Biochemist: The target is an SMI1/KNR4 family protein from Bacteroidota, or possibly one domain of it: MAKSLVIILISLLTSCISKSNKSTYVSDLEDYVPKDSSFYKTNLTSISKQMIRLAEYDFTENQVQSIWIGNRGATPEEIKKTEDRLRINLPNDYRDFILTSNGFQKINEVEPTFFSIGEIDYLKNVDTNLIEIWKAFGTYDIGKTLEKSIIIGGIMEEQSFLLIPPDNQYKNWRYWKFAAWIPGEEPYENLKEYFSKVLEFMNELEQ

Our starting design is an 80-residue minibinder: LRLEDYREEIESFTPQQRELLEDALEALDDYAADEDTSEPSPAYIEARDAIRALAVAVGDPESPLVMALFRELKEIRKSK

Modelled complex:
Amino acid sequence: MAKSLVIILISLLTSCISKSNKSTYVSDLEDYVPKDSSFYKTNLTSISKQMIRLAEYDFTENQVQSIWIGNRGATPEEIKKTEDRLRINLPNDYRDFILTSNGFQKINEVEPTFFSIGEIDYLKNVDTNLIEIWKAFGTYDIGKTLEKSIIIGGIMEEQSFLLIPPDNQYKNWRYWKFAAWIPGEEPYENLKEYFSKVLEFMNELEQ
Amino acid sequence: LRLEDYREEIESFTPQQRELLEDALEALDDYAADEDTSEPSPAYIEARDAIRALAVAVGDPESPLVMALFRELKEIRKSK
Repeated sequence: MAKSLVIILISLLTSCISKSNKSTYVSDLEDYVPKDSSFYKTNLTSISKQMIRLAEYDFTENQVQSIWIGNRGATPEEIKKTEDRLRINLPNDYRDFILTSNGFQKINEVEPTFFSIGEIDYLKNVDTNLIEIWKAFGTYDIGKTLEKSIIIGGIMEEQSFLLIPPDNQYKNWRYWKFAAWIPGEEPYENLKEYFSKVLEFMNELEQ
Repeated sequence: LRLEDYREEIESFTPQQRELLEDALEALDDYAADEDTSEPSPAYIEARDAIRALAVAVGDPESPLVMALFRELKEIRKSK
């Protein structure tokens, strides 16, 4: 089988030409060259290896032989369909994850399931009560932040994972693992940091 | 769940926090008795959200009572 790596490397030159038009999130998913897909491939393979070693779940022979618990990568078209539905461009770090693995199952009882790109939605469409509880009984600013967030994993679980779009006060996307109790938020700089810390923790566990 | 194990914490609660605790305990009892097999069941969601409301109103990340309530919710769910 021919290696996709050779074809992808040649096509990188074409993608570089198209990057000059990147002042808005809306315009250029098809021109996007993933920057972090080798990170996610390597990191999620290492996480998969630890999941197999720790054996909290049963895996198929193909998963064990390939050392891959993740999914197939999403296509750019699948990502675009979701971005059109949500009327927003998702952050490149999250796109790189989804292009590598279209969601990811629970790693253990603590970490959330990550949804496929077609399953994500605004939190306000999925769990309005959480937003209203925080506004009413907690920090109103957290409730307002939840109101604009996108849930990318962990619905009906103890922990969820949220992406929060930039606004007038916070110019960058925010990445929150979120629990019901205070502090509800556990912020990450990006999804790479989150998965790196998950792997670091798993490496410290005995079989 | 034995509430006597959390007496000092409960004695410190405001009237609102006590009402939220009573709501959470009632919702947990209703969920435990519920025969609906859907996942998630409406009784599960109601119990979870009642505990969430108490947790946020208490505002203590190390509340032993709030942690015990979520643990009980999880144990009831596993028994279904």

Where do they meet?

Structural biologist: Mainly along a target helix bearing Asn129, Leu130, Ile133, Trp134 and Phe137, which faces Asp49, Arg52, Ala53 and Val56 of the binder's third helix. The binder also reaches the target's Met156 loop and its stretch from Ala180 to Pro183. All structures and outcomes here are predictions, with no measured affinities behind them.

Biochemist: What does P40D+A57L+F70Y do?

Structural biologist: This candidate is predicted to bind more tightly and becomes the reference, the design that later substitutions build on. In helix 3, Ala57 only grazed the target's Phe137, whereas leucine rests against the ring, plausibly burying more nonpolar surface. Tyr70 in helix 4 keeps phenylalanine's contact with target Trp181, while Asp40, in a loop, loses proline's contact with Met156. No single substitution can take the credit.

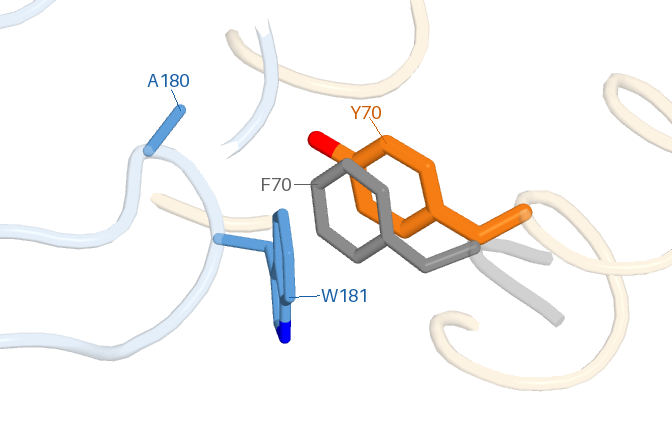
F70Y beside target Ala180 and Trp181, with the old side chain gray, the new one orange and target residues blue. Dashes in these pictures mark polar contacts in a single prediction; the text follows the consensus of the predictions, so the two can differ.

Biochemist: How about R48S, in helix 3?

Structural biologist: It scores far below the reference. Arg48 formed a salt bridge with the target's Glu157, and the short, neutral serine finds no lasting partner. Binder Arg52 also loses contact with target Ile133, so the bridge may help seat the helix.

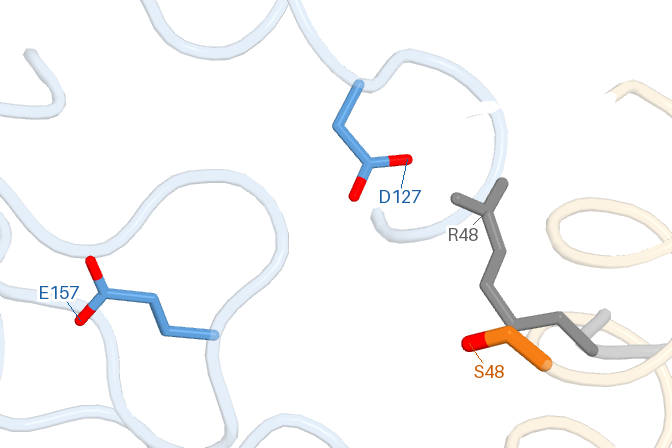
R48S with target Asp127 and Glu157.

Biochemist: And Q16K+I45L+Y70V?

Structural biologist: Predicted affinity is essentially unchanged, so the reference stays. Lys16 in helix 2 lies against target Phe137, which glutamine merely brushed. In helix 3, position 45 trades a glancing contact with Asn129 for one with Met156. Val70 still meets the target's Trp181, now joined by binder Arg48, Ile51 and Arg52, which may compensate for the smaller side chain.

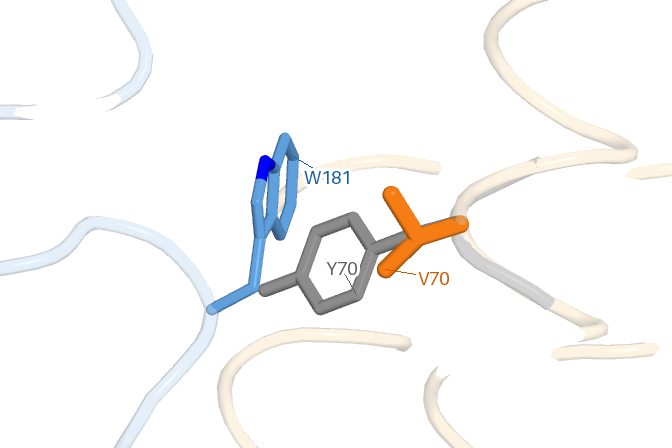
Y70V near target Trp181, with the old binder laid onto the new pose.

Biochemist: What happens with L57P?

Structural biologist: The modelled interface deteriorates sharply. Proline still touches target Phe137, but it lacks a backbone NH and probably distorts helix 3. Binder Val56 and Pro61 gain contacts around target residues 180 to 182, while helix 4 loses both Tyr70's contact with Trp181 and Lys74's salt bridge to Glu158.

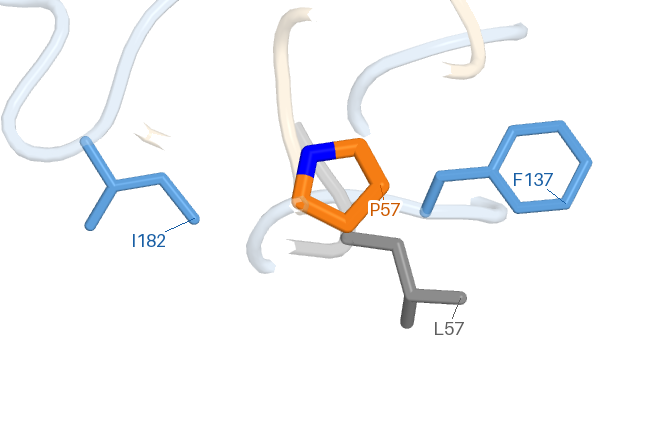
L57P with target Phe137 and Ile182.

Biochemist: What about R52K+V56I+K74Y?

Structural biologist: It scores far below the reference and cannot be placed reliably on the target. In the reference, Arg52 pairs with target Asp127 and lies across Leu130 and Ile133, Val56 nestles among Ile133, Trp134 and Phe137, and Lys74 pairs with Glu158. Isoleucine might crowd that niche and tyrosine removes a charge, but the effects are inseparable.

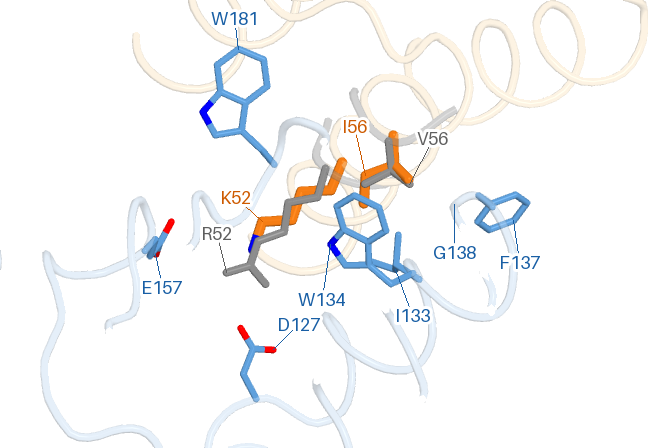
V56I and R52K amid target Asp127, Ile133, Trp134 and Phe137.

Biochemist: How does R52M+L57K+K74R fare?

Structural biologist: It is predicted to bind much more weakly. Met52 gives up the bridge to target Asp127 but keeps Leu130 and Ile133 and adds Ala180. Arg74 preserves the pairing with Glu158. Lys57 still touches Phe137, though it brings a charge to a nonpolar contact. That could be costly, but it isn't isolated here.

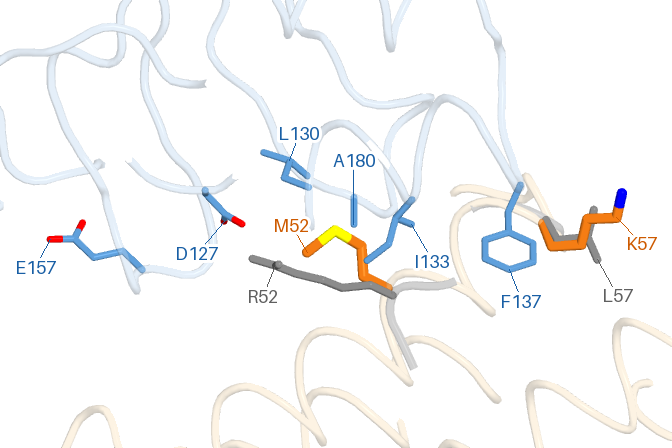
R52M and L57K with target Asp127, Leu130, Ile133, Phe137 and Ala180.

Biochemist: And Q17E+A55N+Y70V?

Structural biologist: It scores level with the reference, which we keep. Position 17 in helix 2 has no lasting target contact either way. Asn55 in helix 3 retains alanine's contact with target Trp181 and adds Pro183. Val70 again meets Trp181 as other binder residues gather around it, while binder Asp49 sits less snugly against Asn129. Position 70 seems not to require a ring.

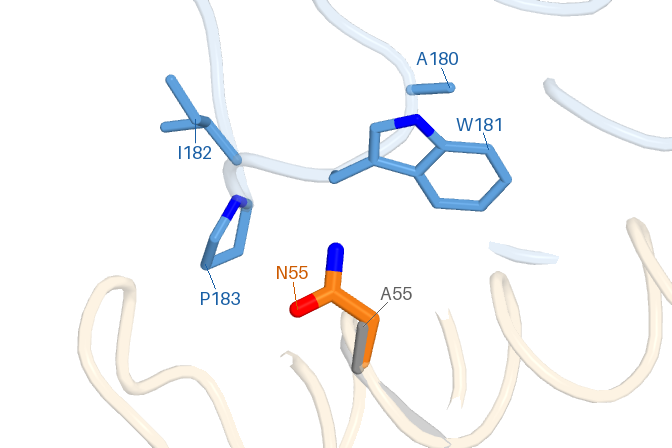
A55N near target Trp181 and Pro183, with the old binder laid onto the new pose.

Biochemist: What does D49E do?

Structural biologist: Predicted affinity decreases greatly, and no dependable binding arrangement emerges. Asp49 hydrogen-bonds to the target's Asn129 and fits against it and Ile133. Glutamate keeps the charge but adds a methylene, so I infer that this spot needs aspartate's shorter reach.

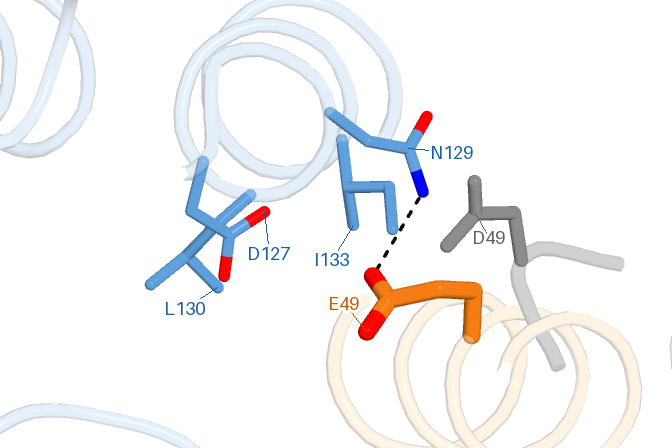
D49E with target Asp127, Asn129, Leu130 and Ile133.

Biochemist: What comes of Y44F+R52Y+M67E?

Structural biologist: The modelled interaction gets much weaker. In helix 3, Phe44 lacks the hydroxyl that bonded to target Glu157 and loses touch with the target. Tyr52 drops the Asp127 bridge but contacts Leu130, Ile133, Trp134, Ala180 and Trp181, hydrogen-bonding to Trp134. Position 67 in helix 4 stays off the interface. This candidate alone cannot tell us which substitution is responsible.

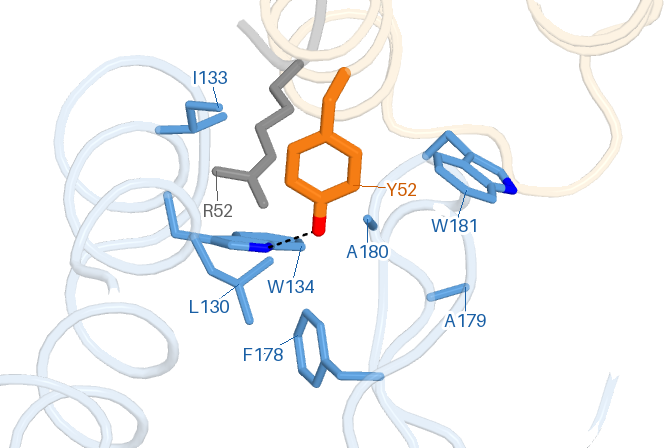
R52Y among target Leu130, Ile133, Trp134, Ala180 and Trp181.

Biochemist: How about L57Y?

Structural biologist: It is predicted to bind more weakly. Tyrosine meets the target's Phe137 just as leucine does, so the contacts don't explain the drop. Perhaps leucine's shape fits better than a rigid, polar-tipped ring.

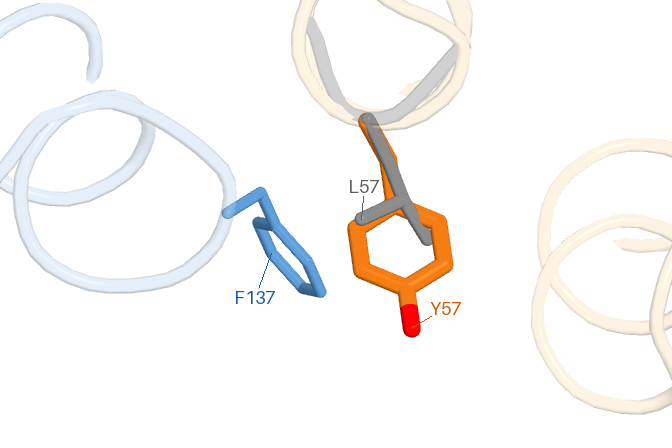
L57Y beside target Phe137.

Biochemist: And Q16N+R48H+R52Y?

Structural biologist: That scores far below the reference, with no trustworthy placement. Gln16 had only a marginal contact with target Phe137, but the arginines' bridges to Glu157 and Asp127 both go. Histidine is shorter and mostly neutral, so it probably replaces Arg48 poorly, though the causes remain entangled.

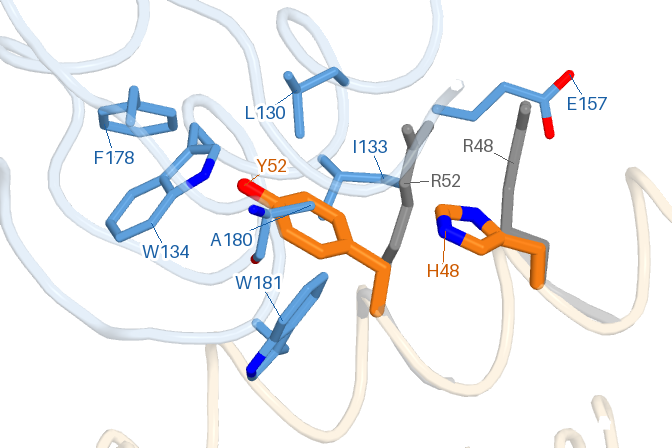
R52Y and R48H near target Leu130, Trp134 and Glu157, with the variant laid onto the earlier design's pose.

Biochemist: What does R48K give?

Structural biologist: Predicted affinity decreases. Lysine keeps the positive charge yet only skims target Met156 and Glu157, without a salt bridge, and binder Arg52 again loses Ile133. Arginine's reach and broad guanidinium group seem to matter beyond charge.

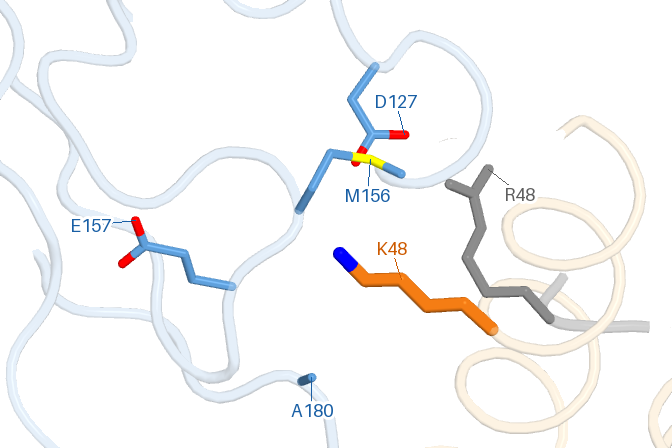
R48K with target Asp127, Met156, Glu157 and Ala180.

Biochemist: And R48T?

Structural biologist: The modelled interface deteriorates, though less than with serine. Threonine cannot form the bridge to target Glu157, but it does lean on Met156, which may recover part of the loss.

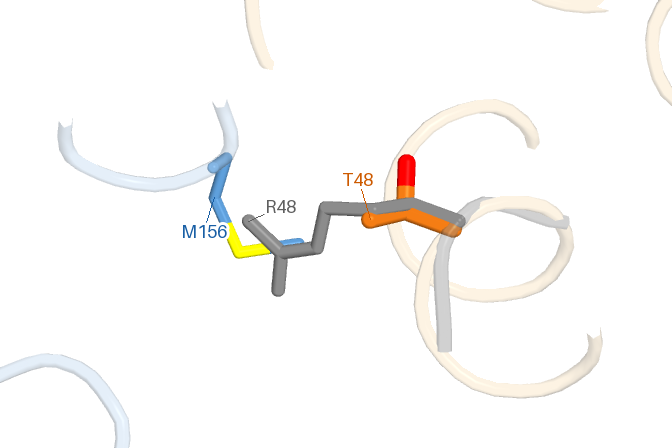
R48T beside target Met156, with the old binder laid onto the new pose.

Biochemist: What about R48A?

Structural biologist: It is predicted to bind much more weakly, and its position on the target becomes uncertain. Alanine favors helices but offers Glu157 nothing. Every replacement for binder Arg48 so far is consistent with that bridge being an anchor.

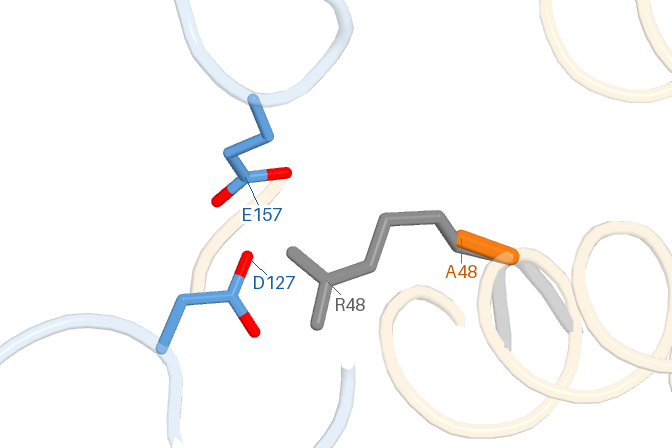
R48A near target Asp127 and Glu157, with the variant laid onto the earlier design's pose.

Biochemist: How does D49E+A53R+V56Y turn out?

Structural biologist: Far below the reference, again without a credible docked arrangement. Binder Ala53 sits against target Phe137, and Val56 against Ile133, Trp134 and Phe137, so bulky replacements could clash. But D49E is already damaging alone, so we cannot judge the other two.

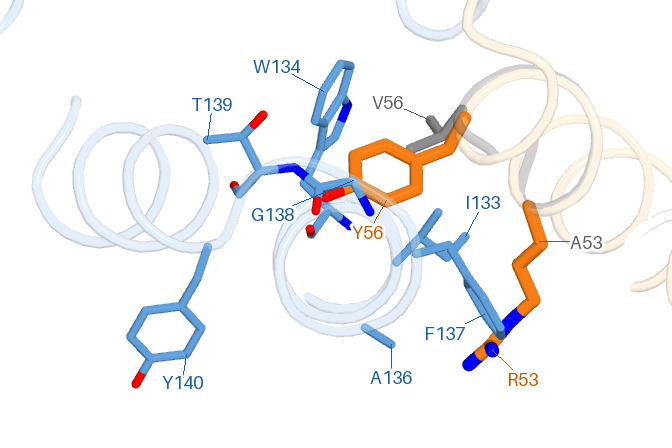
V56Y and A53R near target Ile133, Trp134 and Phe137, with the variant laid onto the earlier design's pose.

Biochemist: What of P61F, in the loop after helix 3?

Structural biologist: Predicted affinity holds about steady, and the reference stays. Proline lightly touched target Ile182 and Pro183, while phenylalanine settles against Ile182. Extra nonpolar contact at this edge apparently brings little net benefit.

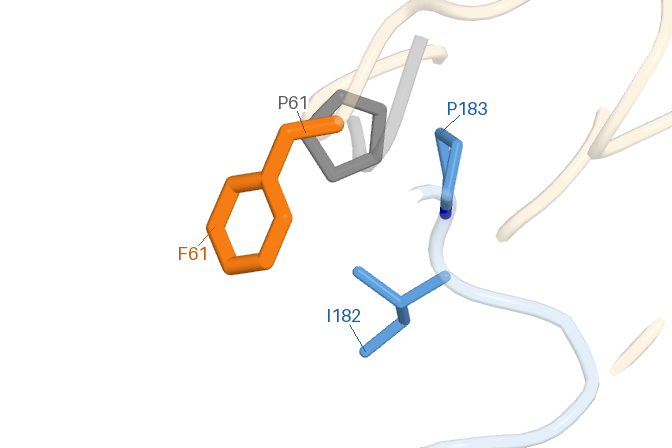
P61F with target Ile182 and Pro183.

Biochemist: And R52Y by itself?

Structural biologist: The modelled interface improves, making this the new reference. Tyrosine gives up the bridge to target Asp127, keeps Leu130 and Ile133, adds Ala180 and hydrogen-bonds to Trp134. Binder Asp40 also gains contact with Met156. A ring with a polar tip seems to suit this largely nonpolar pocket, so the earlier losses involving R52Y probably arose from its companion substitutions.

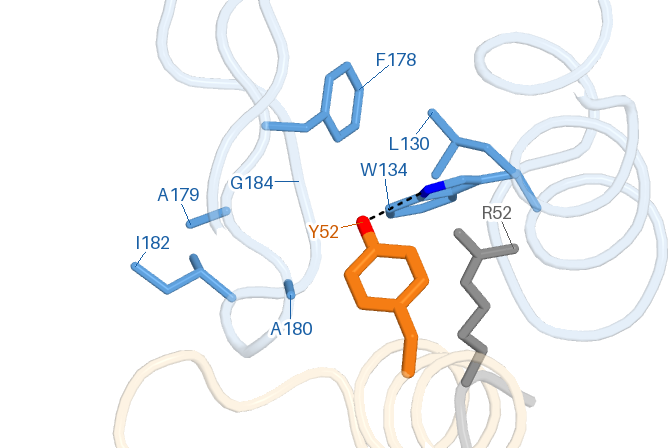
R52Y among target Leu130, Trp134, Phe178 and Ala180.

Biochemist: What does M67E do alone?

Structural biologist: The modelled interaction gets far weaker, and no reliable placement remains. Met67 makes no lasting target contact, so the interface contacts don't explain this. A charge there may disturb the binder's own fold, which could also account for the result with Y44F+R52Y+M67E.

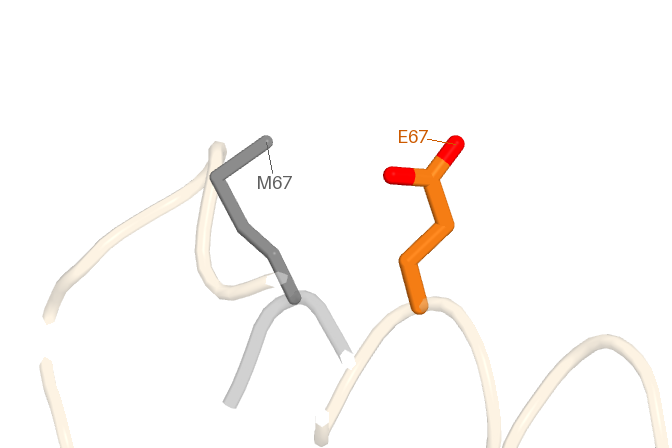
M67E, with no target residue close enough to be drawn.

Biochemist: Which design comes out best overall?

Structural biologist: The one carrying P40D+R52Y+A57L+F70Y. It scores far above the start, with a confidently predicted interface: LRLEDYREEIESFTPQQRELLEDALEALDDYAADEDTSEDSPAYIEARDAIYALAVLVGDPESPLVMALYRELKEIRKSK

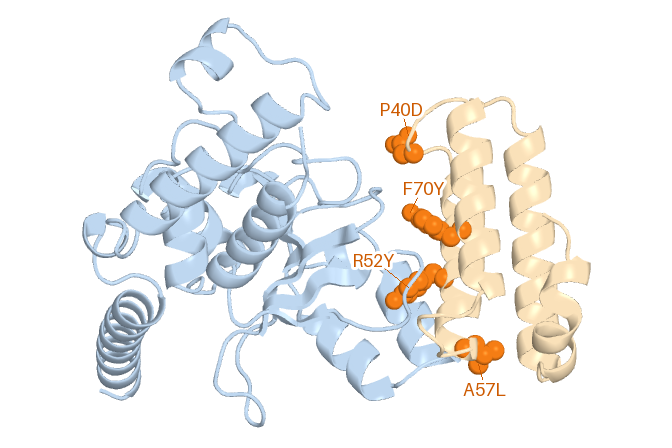
The whole final complex, with the target pale blue, the binder pale orange and side chains that differ from the start as orange spheres.

Biochemist: So what does this target want from a binder?

Structural biologist: The predictions favor a helix laid along the target's Leu130, Ile133, Trp134 and Phe137. On the binder, that means tyrosine at 52 for nonpolar contact and a hydrogen bond to Trp134, and leucine at 57 against Phe137. Compact Ala53 and Val56 complete that face, though neither is varied alone. Around it, they favor a short aspartate at 49 for the target's Asn129 and arginine at 48, which bridges to Glu157 in the earlier reference.

In the best design, binder Tyr70 lies against target Trp181 and Lys74 pairs with Glu158, though positions 70 and 61 appear tolerant. The predictions argue against shortening Arg48, lengthening Asp49, putting proline or tyrosine at 57, and introducing glutamate at 67, even though that position lies outside the interface.